# A minibinder against a Cupriavidus antidote protein, mutation by mutation

The target was a putative addiction module antidote protein from Cupriavidus.

Target sequence: MTAKPRIFDVADHLKTDRQMALYLEACLEEQDPELVIAALGDIVRAKGLRDVAVRAGLSVDALGKVLNTKSAADFATVLRIVAALGLRLHAIPATVHGKTGPPPSRNGPLKSASACIPEA

The starting design was a 68-residue minibinder: QSLSEMKEERINTRRGKAWLKVLVELIGDPQMIKDFKATRFNVMDDVNRFMDKHADLFKKYDKKVEKQ

In silico complex, binder last:
């Protein structure tokens, strides 16, 4: 006997550019390409598929195919989508424990290199 | 259940977890942060249960964002 699970849709909760950026950062920290493409799909749906496709220089069908291929999207196309969303990517060193918050805008990269090397 | 459906469930659960992480950090409630760190999110029901447990804080935060 089980209750029917509720459908949780992240796109319904993404209201601001800050939330969208933090969400993408959280997904990037998981180091899972399929998760990252799914997150981009959430943000695209929140902003509007048609508007994002126009800004990315893609047809709606082409954008939909990229977001549905999961791990098959090429990186150049991913960067065009990120730019069309009004977002920029930052690179930071991977840290111990495998998780890091968004880069601080004030200070840039991690302040301590000794925290960046996880035990393998 | 097909391999495709199991993979989709895993990805959906991880999306939910990632969004919960964002909300937990933005809300900043110490007990909710502690609970998030102690919770394992293996299936979507884990995400839903966490949302239900902290529903008042999430609702309060949603209203705050809507006013801005």
């Amino acid at each position: 006997m089980t209750a029917k699970p509720r459908i949780f849709d992240v796109a319904d909760h993404l209201k601001t550019d800050r939330q969208m950026a933090l969400y993408l950062e959280a997904c990037l920290e998981e180091q899972d390409p399929e998760l990252v493409i799914a997150a981009l799909g959430d943000i695209v749906r929140a902003k509007g598929l048609r508007d994002v496709a126009v800004r990315a220089g893609l047809s709606v069908d082409a954008l939909g195919k990229v977001l549905n291929t999961k791990s098959a999207a090429d990186f150049a196309t991913v960067l065009r989508i990120v730019a069309a969303l009004g977002l920029r990517l930052h690179a930071i060193p991977a840290t111990v424990h495998g998780k890091t918050g968004p880069p601080p805008s004030r200070n840039g990269p991690l302040k301590s290199a000794s925290a960046c090397i996880p035990e393998a | 259940q097909s391999l495709s459906e199991m993979k989709e469930e895993r990805i959906n659960t991880r999306r939910g977890k990632a969004w919960l992480k964002v909300l937990v950090e933005l809300i900043g409630d110490p007990q909710m942060i502690k609970d998030f760190k102690a919770t394992r999110f293996n299936v979507m029901d884990d995400v839903n249960r966490f949302m239900d447990k902290h529903a008042d804080l999430f609702k309060k935060y949603d209203k705050k964002v809507e006013k801005q």

All structures and binding changes described here were predicted by computation, not observed in experiments.

The binder met the target mainly through helix 1. Its Ala18, Trp19, Val22 and Leu26 lay along the target helix bearing Leu22 and Tyr23, while its Ile11 rested on target Glu34 and Leu35. Binder Lys7, Arg10, Arg14, Arg15 and Lys21 formed salt bridges with acidic target residues from Glu29 to Asp42. Helix 3 of the binder reached the target's loop residues Arg6, Phe8 and Lys15.

Each variant was built from, and compared with, the best design so far, called the baseline.

## 1. N48F

N48F was predicted to stabilize the complex and became the baseline. In binder helix 3, Asn48 had made a hydrogen bond to the backbone of target Arg6. Phenylalanine instead packed against Arg6 and the neighboring Phe8, and binder Met44 also came to rest on Phe8. Burying this aromatic patch was probably worth more than the hydrogen bond.

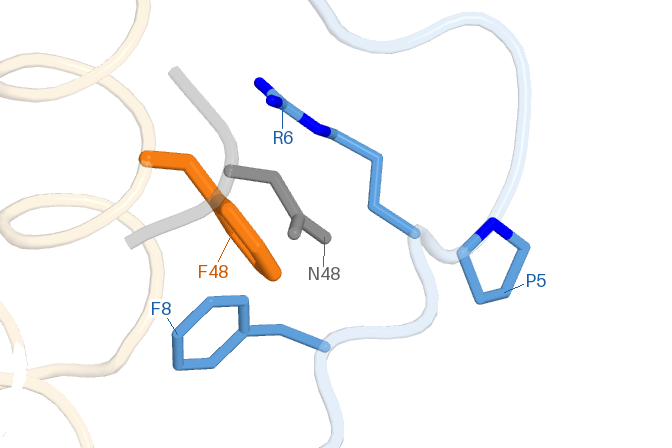
N48F is shown with the old side chain in gray, the new one in orange, and target Pro5, Arg6 and Phe8 in blue. Here and below, any dashes link polar atoms that lie close in one sampled model; some don't hold up in repeat predictions, and the text doesn't count them.

## 2. K17N

Predicted binding was essentially unchanged by K17N, which was not kept. Lys17 in binder helix 1 had paired with target Glu30, whereas asparagine found no lasting partner. A salt bridge open to water often contributes little, which may explain the tolerance.

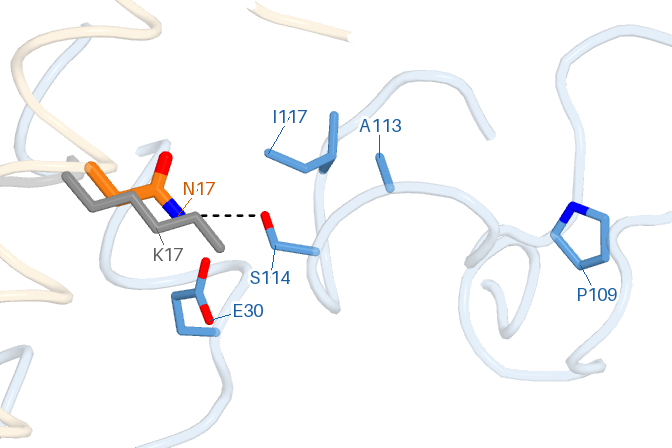
K17N is shown with target Glu30 and C-terminal residues including Ala113 and Ser114.

## 3. D52Q

The D52Q variant was predicted to bind about as well as the baseline and was set aside. Removing this charge from binder helix 3 ended a salt bridge to target Arg6. Binder Arg14 also parted from target Glu30, and binder Val65 from target Lys15. Together, these contacts seemed to add little.

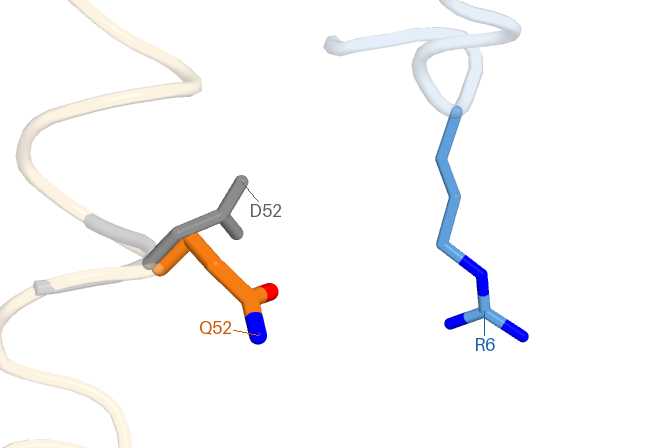
D52Q is shown beside target Arg6.

## 4. N42Y

N42Y neither stabilized nor destabilized the modelled complex appreciably, so the baseline stood. Neither asparagine nor tyrosine made a persistent target contact from this binder loop. An aromatic ring presumably offered nothing without a surface to rest on.

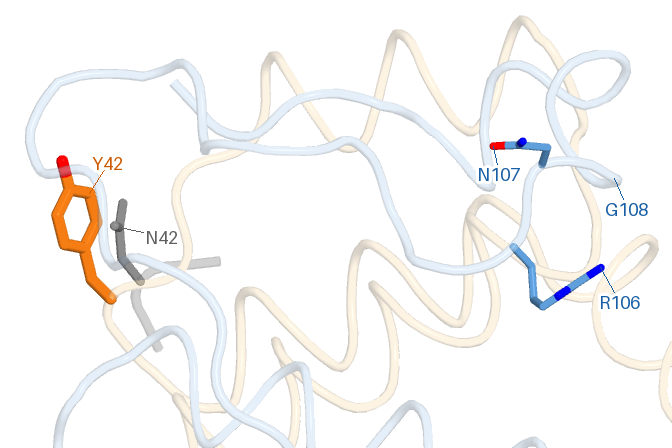
N42Y appears with target Arg106, Asn107 and Gly108.

## 5. M51L

With M51L, predicted binding stayed about level, and methionine was retained. Met51 in binder helix 3 had leaned on target Phe8, which the shorter, branched leucine did not reliably reach. Binder Met44 and Phe48 may have covered that ring well enough already.

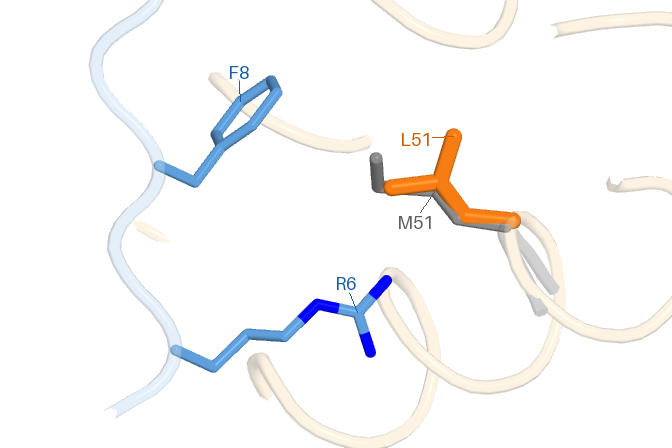
M51L is drawn with target Arg6 and Phe8.

## 6. W19E

W19E was predicted to destabilize the complex severely and was rejected. From binder helix 1, Trp19 had spanned target Phe8, Val10, His13, Leu14, Gln19 and Tyr23. Glutamate no longer reached Leu14 or Gln19, and the binder's Arg14 and Val65 lost their links to target Glu30 and Lys15, respectively. The likely cost was twofold: a largely hydrophobic pocket was left underfilled, and a charge was drawn out of water into it.

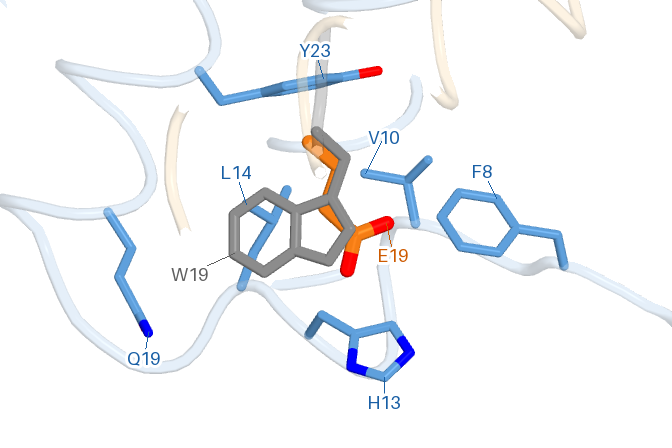
W19E is shown among target Phe8, Val10, His13, Leu14, Gln19 and Tyr23.

## 7. R15W

The R15W variant was predicted to bind far worse and was dropped. Arg15 in binder helix 1 had lain against target Leu35 and formed a salt bridge with Asp42, despite the target's like-charged Arg45 nearby. Tryptophan touched target Ile7, Val10 and Leu35 and hydrogen-bonded to Tyr23, but gave up Asp42. The binder shifted, gaining some contacts while its Ile11 and Arg14 left target Leu35. The new packing apparently could not repay the lost charge pair and altered seating.

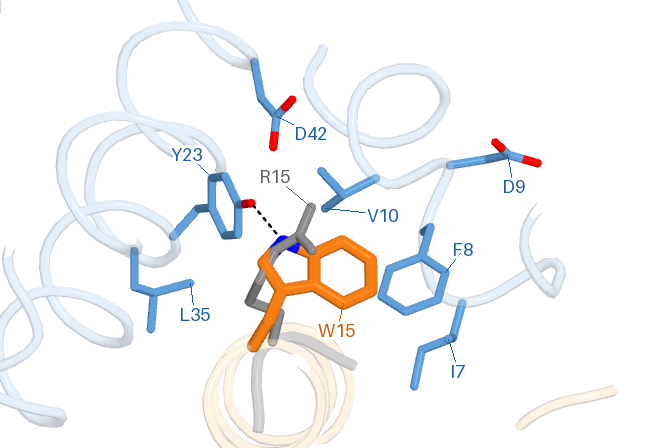
R15W appears with target residues including Ile7, Val10, Tyr23, Leu35 and Asp42.

## 8. V22W

V22W greatly destabilized the predicted complex and was not kept. Val22 in binder helix 1 had nestled against target Leu22 and Tyr23. Tryptophan also reached target Gln19, but the binder moved: its Trp19 lost target Leu14 and Gln19, and its Lys7 lost a salt bridge to target Glu34. The large ring probably crowded Trp19 out of part of its pocket.

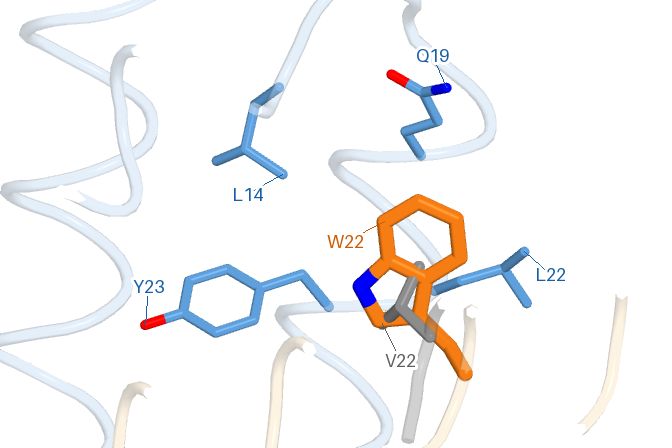
V22W is drawn with target Leu14, Gln19, Leu22 and Tyr23.

## 9. L26V

L26V made little difference to predicted binding, and the baseline stayed. Leu26 in binder helix 1 had packed against target Arg18 and Leu22, which valine only grazed. The salt bridge from binder Arg14 to target Glu30 also lapsed. Close packing at this end of the helix seemed dispensable.

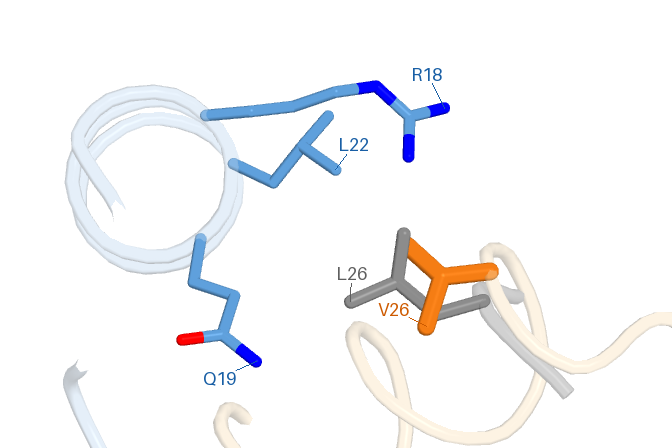
L26V is shown with target Arg18, Gln19 and Leu22.

## 10. G16E

Much worse binding was predicted for G16E, which was discarded. Gly16 in binder helix 1 had only brushed target Phe8. Glutamate pressed on that ring, the binder shifted, and its Phe48, Asp52 and Val65 lost contact with target Phe8, Arg6 and Lys15, respectively. Glycine probably left room for Phe8 to sit between the binder's helices, although this variant did not separate bulk from charge.

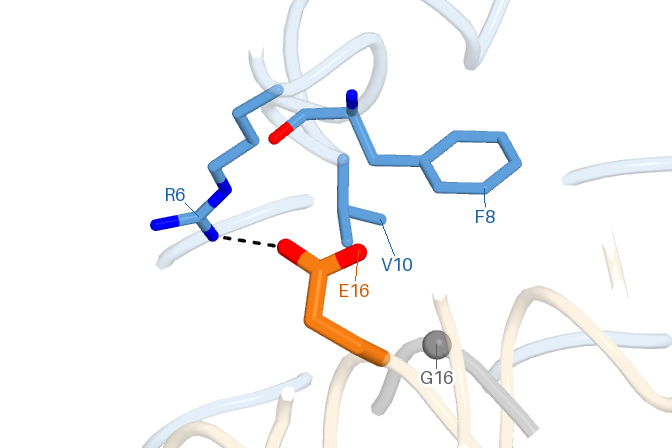
G16E appears with target Arg6, Phe8 and Val10.

## 11. R15H

R15H was predicted to destabilize the complex strongly, so arginine remained. Histidine packed against target Leu35 and Ala38 and hydrogen-bonded to the Leu35 backbone. Being shorter and mostly neutral, it made no salt bridge to target Asp42. Binder Ile11 also lost target Glu34 and Leu35, and binder Trp19 lost target Leu14. Both replacements of Arg15 thus removed the charge pair and disturbed nearby packing, suggesting that arginine's reach and charge helped seat helix 1.

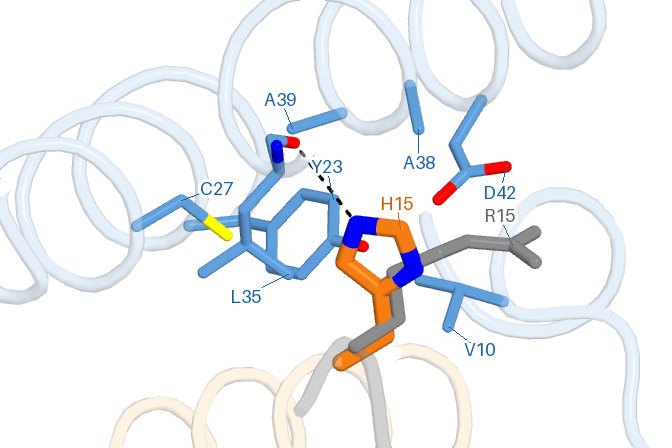
R15H is drawn with target residues including Tyr23, Leu35, Ala38 and Asp42.

## 12. F48D

The F48D variant was predicted to bind worse and was not carried forward. Where phenylalanine had covered target Arg6 and Phe8, aspartate scarcely met Phe8. Binder Met51 lost that ring too, and binder Asp52 lost its salt bridge to target Arg6. Despite the nearby positive charge, the site appeared to prefer a broad nonpolar face to either aspartate or asparagine.

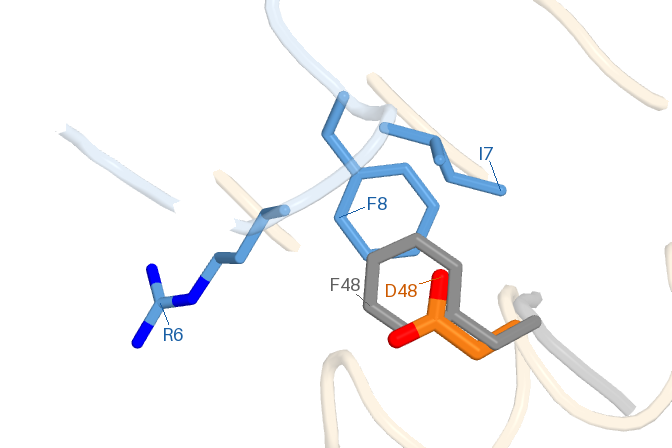
F48D is shown with target Arg6, Ile7 and Phe8.

## 13. W19Q

W19Q destabilized the modelled complex, and tryptophan was retained. Glutamine still touched target Phe8, Val10, His13 and Tyr23 and added a hydrogen bond to the His13 backbone, but it missed target Leu14 and Gln19, and the binder shifted. The penalty was smaller than for glutamate, plausibly because no charge was buried. Neither polar side chain seemed able to fill the space left by the indole ring.

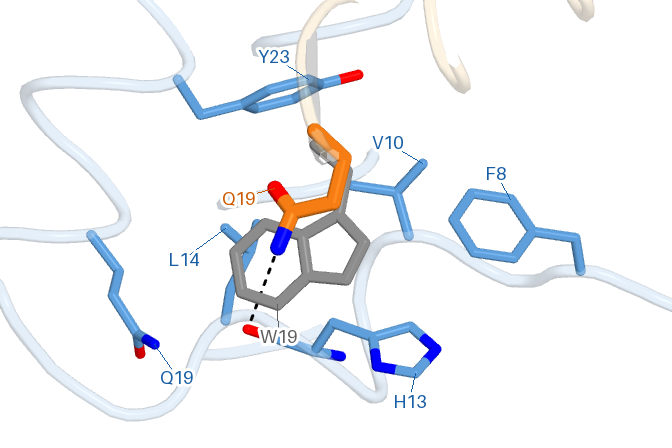
W19Q appears among target Phe8, Val10, His13, Leu14, Gln19 and Tyr23.

## 14. R40L

For R40L, predicted binding was far worse, and the mutation was rejected. Arg40, in a binder loop, had made no consistent target contact, and the variant could not be placed on the target with confidence. The contacts did not explain this result, though an effect on the binder's own fold was possible.

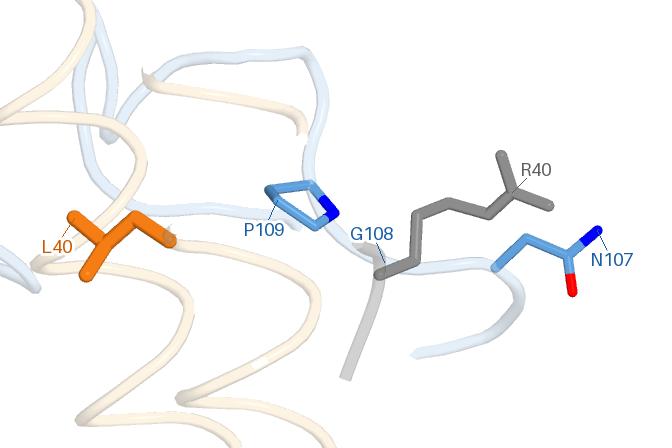
R40L, overlaid on the baseline's pose, is shown with target Asn107, Gly108 and Pro109.

## 15. V22Y

V22Y was predicted to destabilize the complex markedly and was dropped. Tyrosine kept target Leu22 and Tyr23 and added Gln19, while binder Ala18 gained target Cys27. As with V22W, however, binder Trp19 lost target Leu14 and Gln19. The repeated pattern suggested that a bulky ring here competed with Trp19 for space.

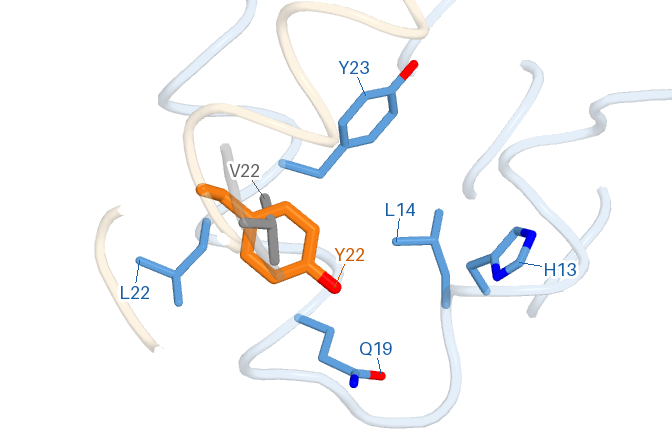
V22Y is drawn with target His13, Leu14, Gln19, Leu22 and Tyr23.

## 16. R14L

The R14L variant was predicted to bind better and became the baseline. Arg14 in binder helix 1 had formed salt bridges with target Glu30 and Asp32, hydrogen-bonded to the Glu30 backbone, and lain against Asp32 and Leu35. Leucine kept only the contact with Leu35, so contacts alone did not explain the gain. It may have covered that nonpolar side chain without the cost of ordering and desolvating a flexible arginine.

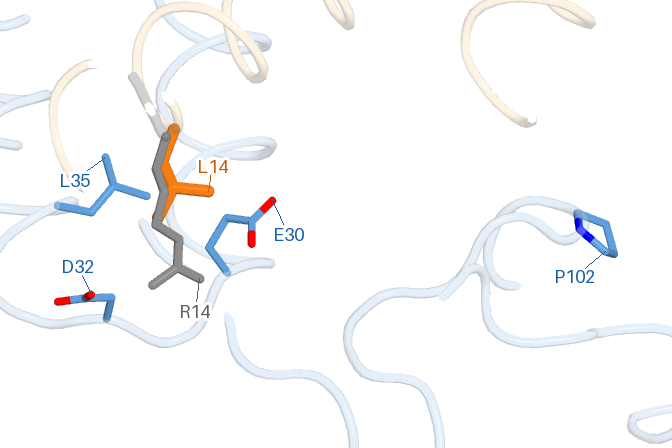
R14L is shown with target Glu30, Asp32, Leu35 and Pro102.

## The final design

The best design overall carried N48F/R14L. It had a confidently modelled interface and was predicted to bind far better than the start.

Final sequence: QSLSEMKEERINTLRGKAWLKVLVELIGDPQMIKDFKATRFNVMDDVFRFMDKHADLFKKYDKKVEKQ

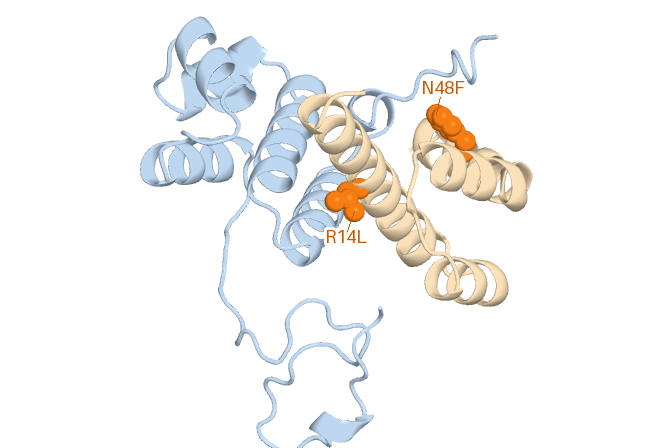
The final complex is shown with the target in pale blue, the binder in pale orange, and the N48F/R14L side chains as orange spheres.

## What this target wants from a binder

The predictions favored a closely fitted nonpolar core. On binder helix 1, that meant a large aromatic Trp19 in the pocket lined by target Phe8, Val10 and Tyr23, a compact Val22 beside it, glycine at position 16, and Leu14 against target Leu35. On helix 3, they favored Phe48 over target Arg6 and Phe8.

Among the binder's charges, they favored keeping Arg15 opposite target Asp42 and, for unclear reasons, Arg40 in the loop. Binder positions 17, 26, 42, 51 and 52 each tolerated the one substitution tried.

The predictions argued against smaller polar or acidic residues at binder positions 19 and 48, large rings at 22, glutamate at 16, and tryptophan or histidine at 15. Added contacts did not improve predicted binding when they came at the expense of the surrounding fit.